The target was a KTSC domain-containing protein from Salisediminibacterium.

Target sequence: MEQTTIRDGYFDHLKFDDSNKQLHVRFSSGKYFLHYEVNKFDYIGLLSSSQMRRYYEDTILKKYPPEDMKN

Starting nanobody (VHH) binder, numbered sequentially: QVQLVESGGGLVRPGGSLRLSCAASGSVFKVLNMGWYRQAPGKQRELVARIYNGDLTAYADSVKGRFTISRDNAKNAVYLQMNSLKPEDTAVYYCNAVVRGGVMLEYWGQGTQVTVSS

Backbone model:
Amino acid sequence: MEQTTIRDGYFDHLKFDDSNKQLHVRFSSGKYFLHYEVNKFDYIGLLSSSQMRRYYEDTILKKYPPEDMKN
Amino acid sequence: QVQLVESGGGLVRPGGSLRLSCAASGSVFKVLNMGWYRQAPGKQRELVARIYNGDLTAYADSVKGRFTISRDNAKNAVYLQMNSLKPEDTAVYYCNAVVRGGVMLEYWGQGTQVTVSS
């Protein structure tokens, strides 16, 4: 599992579990979403984007509906 | 189309440090990001660290705080500074590059051995 600290006012950090294809998103608000069946290259695309929030909202949220972990 | 050459591996005592280097050549303008993986005997290859454009970095939980990935864009090179090494860090370390094309492709180096032993 890899972890990336963002802290850009929207994201706090991301964790990606390549073995299970799961993307964990902790937001600056404290919200926590878990995305299932996430393709590795969509995750890499997110982190390679110059506008990570837009990529996340336009690609990840639409393609991989999250579970709100409410923790 | 991209060749990766690692260097810097070796034998070191627990608590010691090593610095790995990886240079990319060939079609380097297509490289999106570079990173390091490792594989210990009997285990699956695992991510160690990756660096993206804009110097955003990702680390495996097991190395965070001890290892630092960095790059030199002019040389198309990536480095892994490994501090506070433990016997558990013993593995072959592989340089990895992800390249943009019609589809994304991965390229791997040949690997460099890191051994942490008394």

All structures and effects on binding described here were computed, not measured.

The first step combined G54T in binder CDR2 with V98D in CDR3, and predicted affinity increased. G54 had made no stable contact, whereas T54 hydrogen-bonded to the backbone of target L47 and rested against target S48. D98 kept target I44 but lost target F41. Elsewhere, binder R50 gained a salt bridge to target E2, binder L32 replaced Y52 against target I44, and binder Y59 lost its backbone bond to target Q3. Neither mutation could be credited alone, and the double mutant became the template, the design on which further mutations were made.

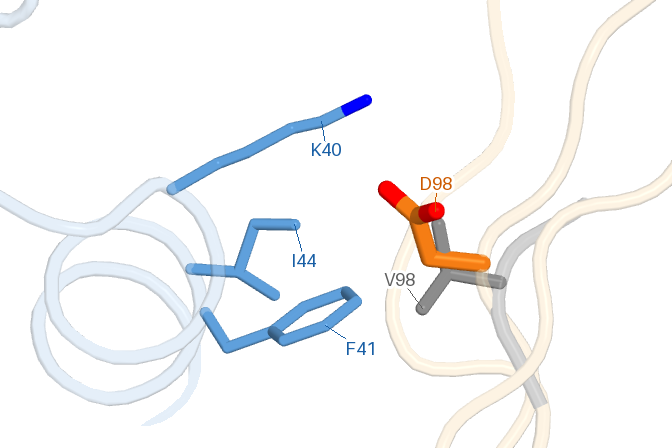
V98D near target K40, F41 and I44, with the old side chain gray, the new one orange and target residues blue. These views use one predicted model apiece and draw its polar contacts as dashes; the description keeps to bonds found in a majority of the models.

With Y52Q in CDR2, predicted affinity was far lower. Binder Y52 had hydrogen-bonded to target E2 and lain against target E2 and L47. The variant could not be placed reliably on the target and was dropped. Glutamine can also form hydrogen bonds, so the missing ring was a plausible cause.

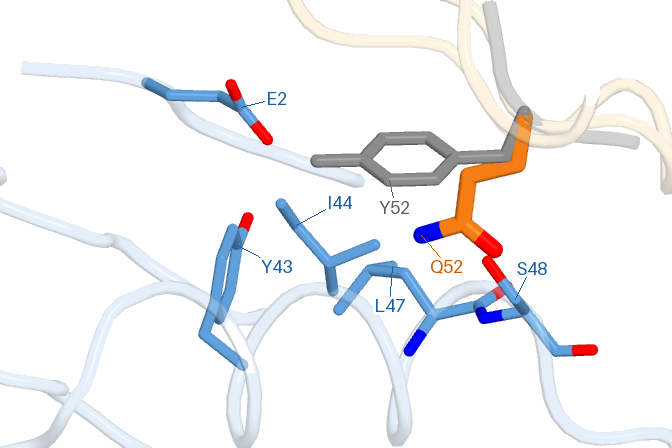
Y52Q overlaid on the template's pose, with target E2, Y43, I44, L47 and S48.

Y52N was predicted to diminish binding sharply, and no dependable complex emerged. A short amide probably could not cover the nonpolar side chain of target L47 as the ring had. The template kept Y52.

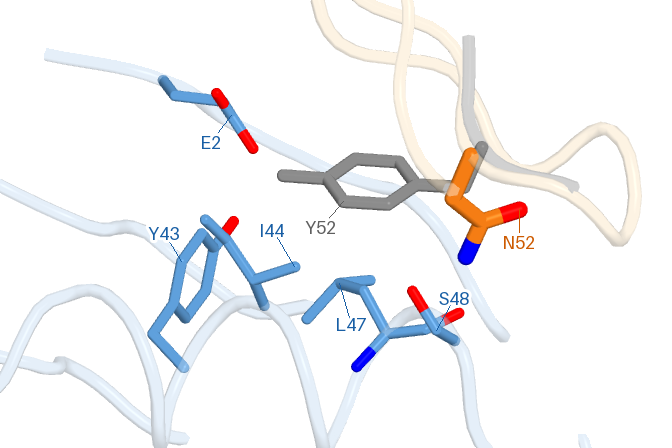
Y52N overlaid on the template's pose, near target E2, I44 and L47.

Pairing T54S with L56I in CDR2 lowered predicted affinity greatly. Binder T54 had engaged target L47 and S48, while binder L56 had nestled among target T4, L47 and M52. Losing a methyl group or moving a branch toward the backbone might have spoiled this fit, but the variant's binding geometry was too uncertain to tell. Neither mutation was kept.

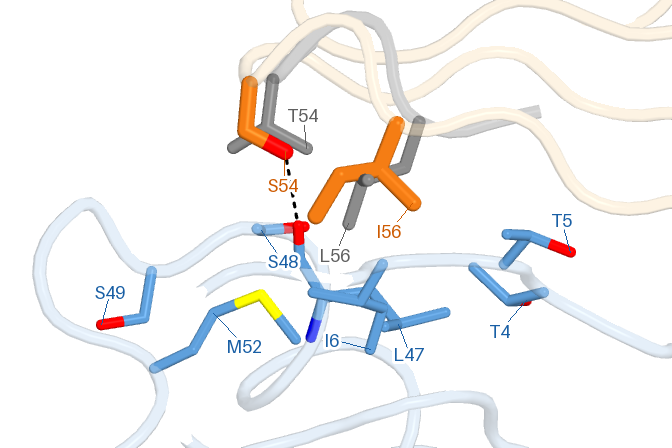
L56I and T54S beside target T4, L47, S48 and M52.

N33A in CDR1 and T57E in CDR2 were together predicted to boost binding strongly, and both entered the template. Binder N33 had only grazed target I44, and A33 had no persistent partner. E57, like the threonine before it, merely brushed target Q3, T4 and T5. These contacts did not explain the gain. The effect may have been indirect, since binder Y52 regained target I44 and binder Y59 recovered its backbone bond to target Q3.

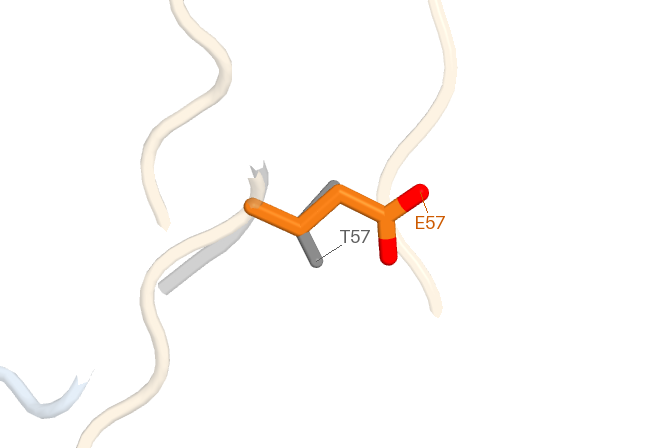
T57E, with no target residue near enough to be drawn.

The next step joined Y52K with M104V in CDR3, and predicted affinity decreased steeply. Binder Y52 had contacted target E2, I44 and L47, and binder M104 had leaned on target F41. Lysine lacks a flat ring and valine has less reach than methionine, so either could have been responsible. The variant had no credible placement and was discarded.

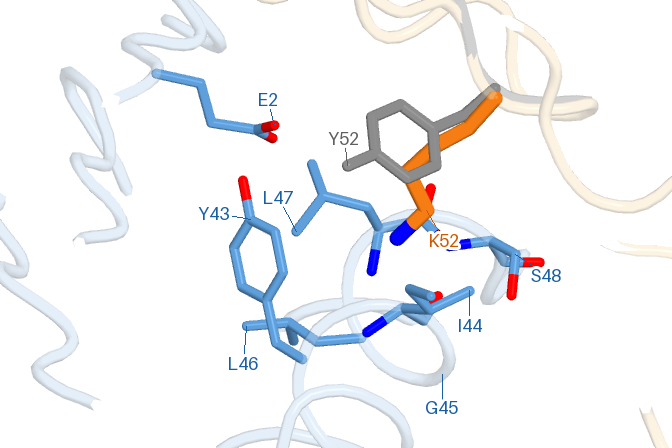
Y52K overlaid on the template's pose, near target E2, Y43, I44 and L47.

A58I in CDR2 was predicted to be very harmful and was not retained. The binder's small alanine had sat against target E2, next to the backbone pairing with target Q3. The mutant complex was poorly defined, but a branched side chain may have held the two backbones apart.

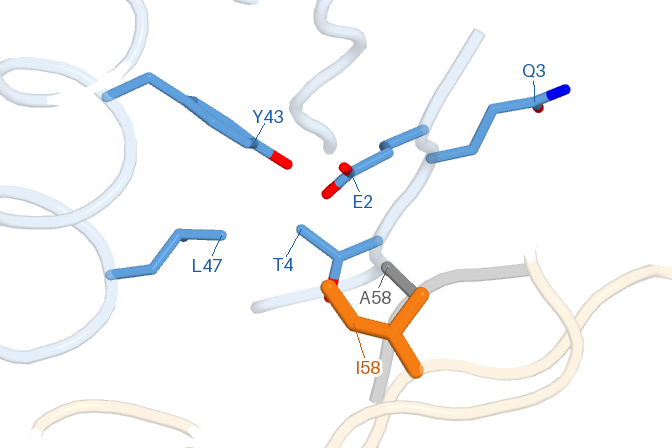
A58I with target E2, Q3, T4, Y43 and L47.

Predicted affinity was much lower for Y59E in CDR2, so the tyrosine stayed. Binder Y59 had bonded to target Q3 through its backbone, which glutamate could also do, so this contact did not explain why the variant lacked a reliable binding mode. The ring may have helped position that stretch of the binder.

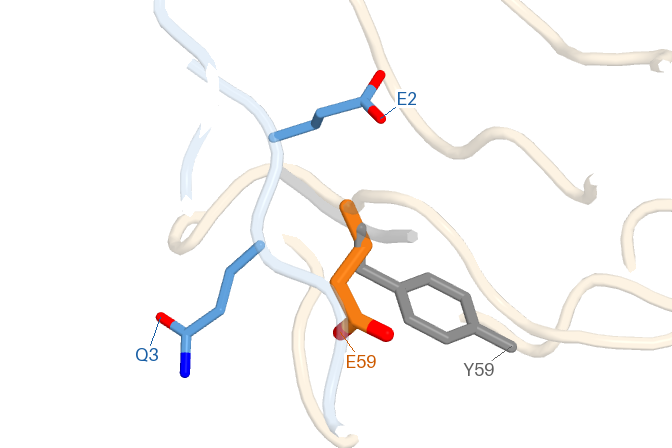
Y59E overlaid on the template's pose, with target E2 and Q3.

Combining T54S with E106N in CDR3 caused a large decrease in predicted affinity, and the template was unchanged. Binder S54 preserved the threonine's contacts with target L47 and S48, whereas neutral N106 lost the salt bridge to target K40. Binder L32 also parted from target S48. The lost charge pair was the likeliest cause, although a cost from T54S could not be excluded.

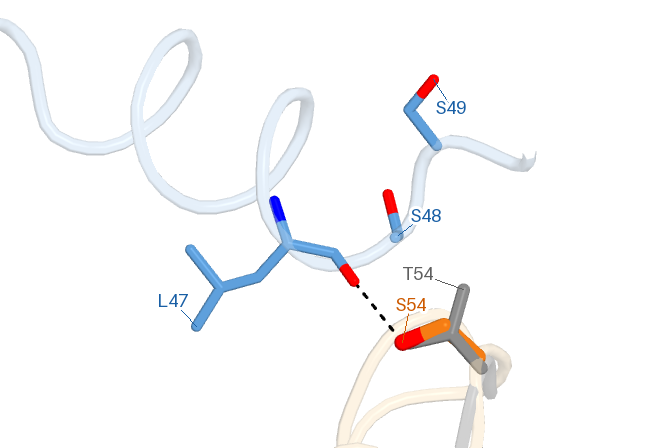
T54S with target L47, S48 and S49.

T54L was predicted to diminish binding. The leucine touched target S48, S49 and S50 but, having no hydroxyl, gave up the hydrogen bond to the backbone of target L47. A new hydrogen bond from binder N53 to target S48 and a salt bridge from binder D98 to target K40 apparently did not compensate, and binder L32 again lost target S48. T54 was retained.

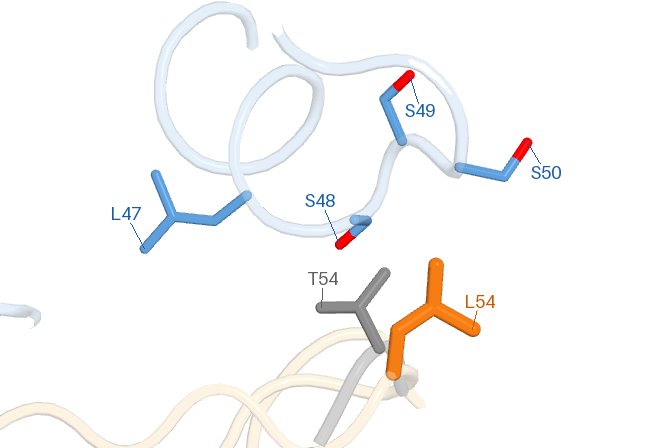
T54L with target L47, S48, S49 and S50.

A58K gave a far lower predicted affinity and was set aside. Lysine might have complemented target E2, which the alanine had touched, yet no trustworthy complex was obtained. Together with A58I, this suggested that space mattered more than charge at binder position 58.

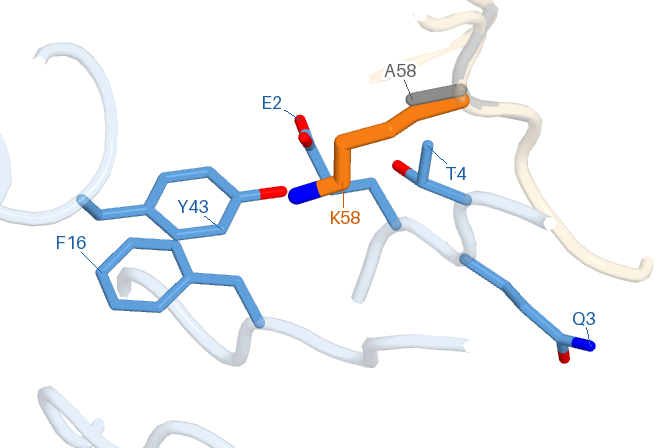
A58K overlaid on the template's pose, near target E2, Q3 and T4.

L32G in CDR1, made together with E57D, was predicted to be highly harmful, and neither was adopted. Binder L32 had covered target I44 and S48, while E57 had only skimmed the target. Glycine would remove that packing and could loosen the loop, but the variant's position was uncertain and the two effects were not separated.

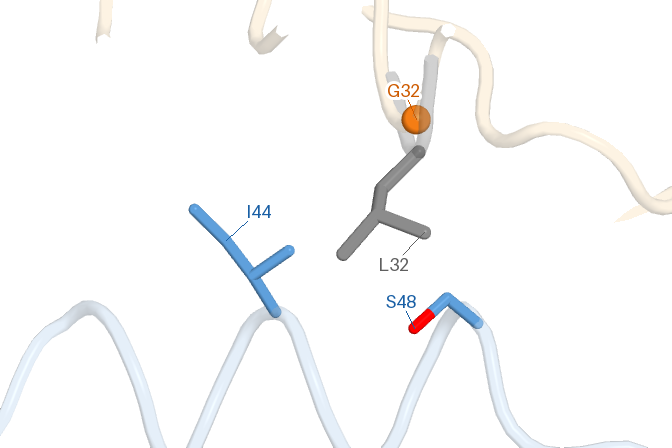
L32G overlaid on the template's pose, with target I44 and S48.

Predicted affinity increased with D98V, which restored the starting residue and was carried forward. The valine contacted target F41 as well as I44, and binder E106 also settled against F41. This hydrophobic patch presumably suited a nonpolar side chain better than a carboxylate. The result hinted that G54T had driven the first step's gain, although the template had changed since then.

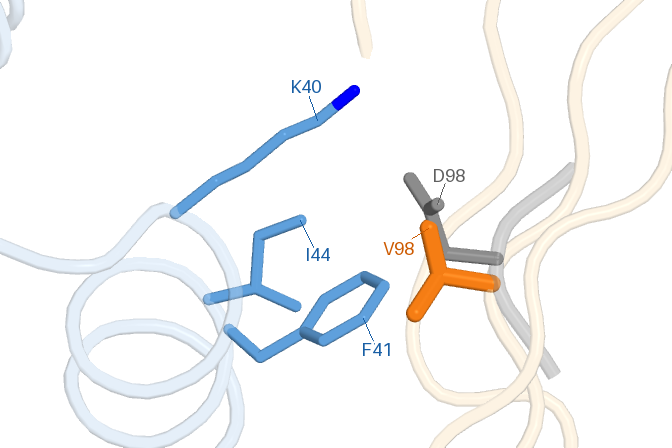
D98V with target K40, F41 and I44.

When R50P and Y52L were introduced in CDR2, predicted affinity fell sharply. Binder R50 had formed a salt bridge with target E2, despite lying near the like-charged target K40, and Y52 had contacted target E2, I44 and L47. Proline removed the charge and may have distorted the backbone, while leucine removed the ring. The variant found no convincing orientation and was rejected.

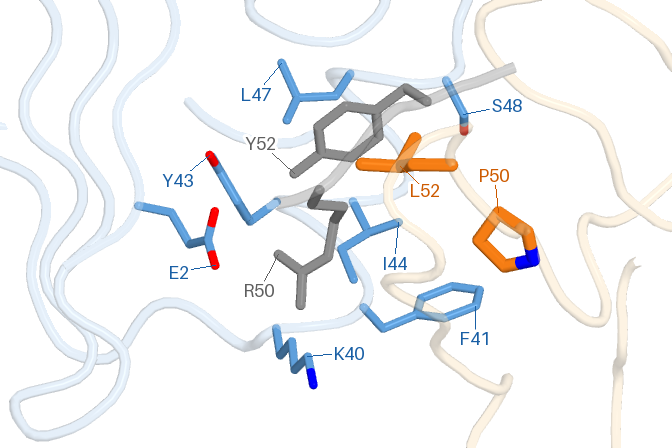
Y52L and R50P near target E2, K40, I44 and L47.

A33E in CDR1 and N53T in CDR2 were jointly predicted to be harmful, leaving the template as it was. Binder E33 reached target I44, T53 kept the asparagine's contact with target S48, and binder E106 lost target F41. A carboxylate against I44 may have been unfavorable, as suspected for D98, but A33E was not tested alone.

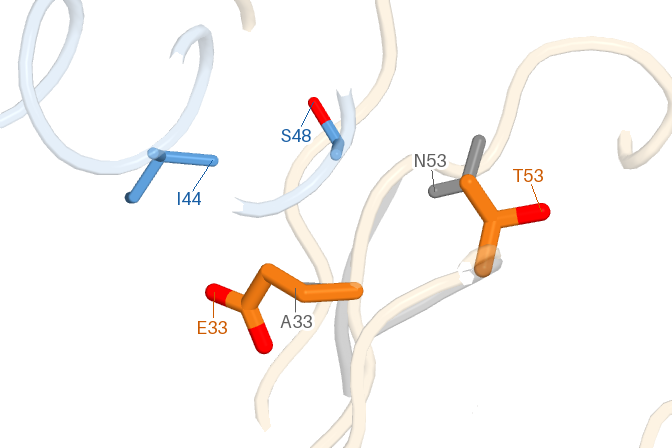
N53T and A33E with target I44 and S48.

Y52F was predicted to be helpful and joined the template. The phenylalanine lost the hydrogen bond to target E2, kept target I44 and L47, and added target Y43. Binder E57 also gained a backbone hydrogen bond with target T4. Set beside Y52Q and Y52N, this suggested that the site rewarded the aromatic ring and did not need the hydroxyl.

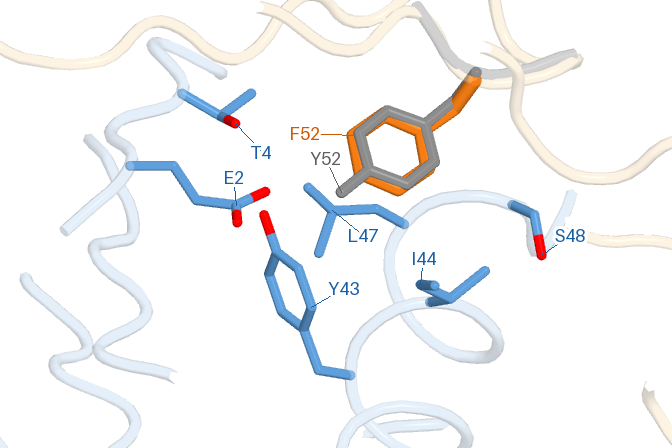
Y52F near target E2, Y43, I44 and L47.

L56F left predicted affinity about the same. The phenylalanine kept the leucine's contacts with target T4, L47 and M52 and also reached target I6. The site seemed to accommodate a larger hydrophobic group without benefiting from it, so L56 remained.

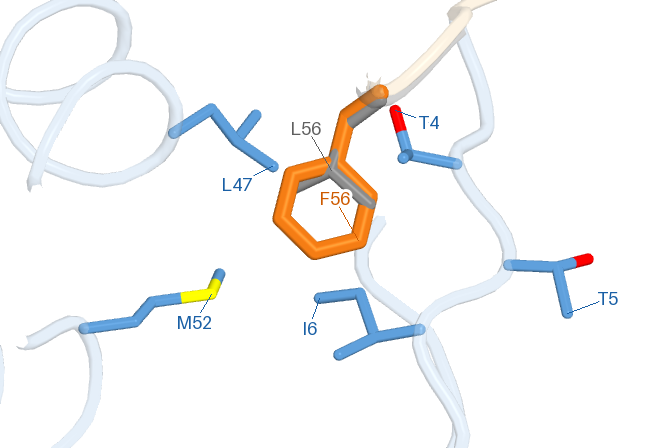
L56F with target T4, T5, I6, L47 and M52.

The best design carried N33A, Y52F, G54T and T57E, with a confidently modelled interface and a far higher predicted affinity than the starting nanobody.

Its sequence was: QVQLVESGGGLVRPGGSLRLSCAASGSVFKVLAMGWYRQAPGKQRELVARIFNTDLEAYADSVKGRFTISRDNAKNAVYLQMNSLKPEDTAVYYCNAVVRGGVMLEYWGQGTQVTVSS

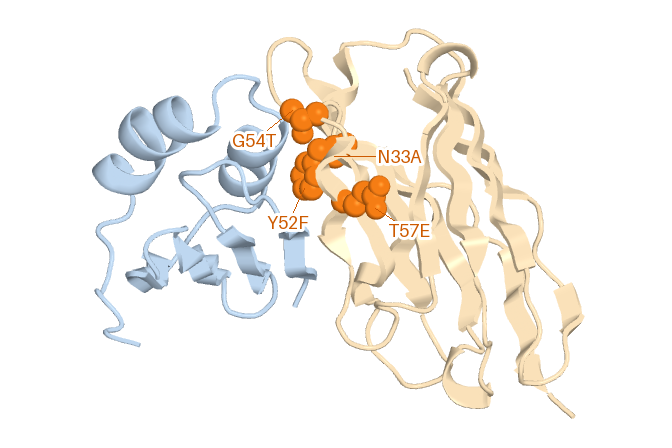
The whole final complex, with the target pale blue, the binder pale orange and side chains that differ from the start as orange spheres.

Overall, the predictions favored a binder that covered the target's helical residues F41, Y43, I44 and L47 with nonpolar side chains. On the binder, this meant an aromatic ring at 52, preferably phenylalanine, valine rather than aspartate at 98, and leucine or phenylalanine at 56. Binder L32 and M104 added further packing, though neither was varied alone.

Around this core, the favored designs used binder T54 to hydrogen-bond to the backbone of target L47, and binder R50 and E106 to pair with target E2 and K40, respectively. A small residue at binder position 58 and tyrosine at 59 accompanied the backbone pairing with target Q3, while binder A33 and E57 were favored as a pair. The predictions argued against polar replacements for the ring at 52, leucine at 54, bulk at 58, glutamate at 59 and, more tentatively, acidic side chains against target I44 or the loss of either salt bridge.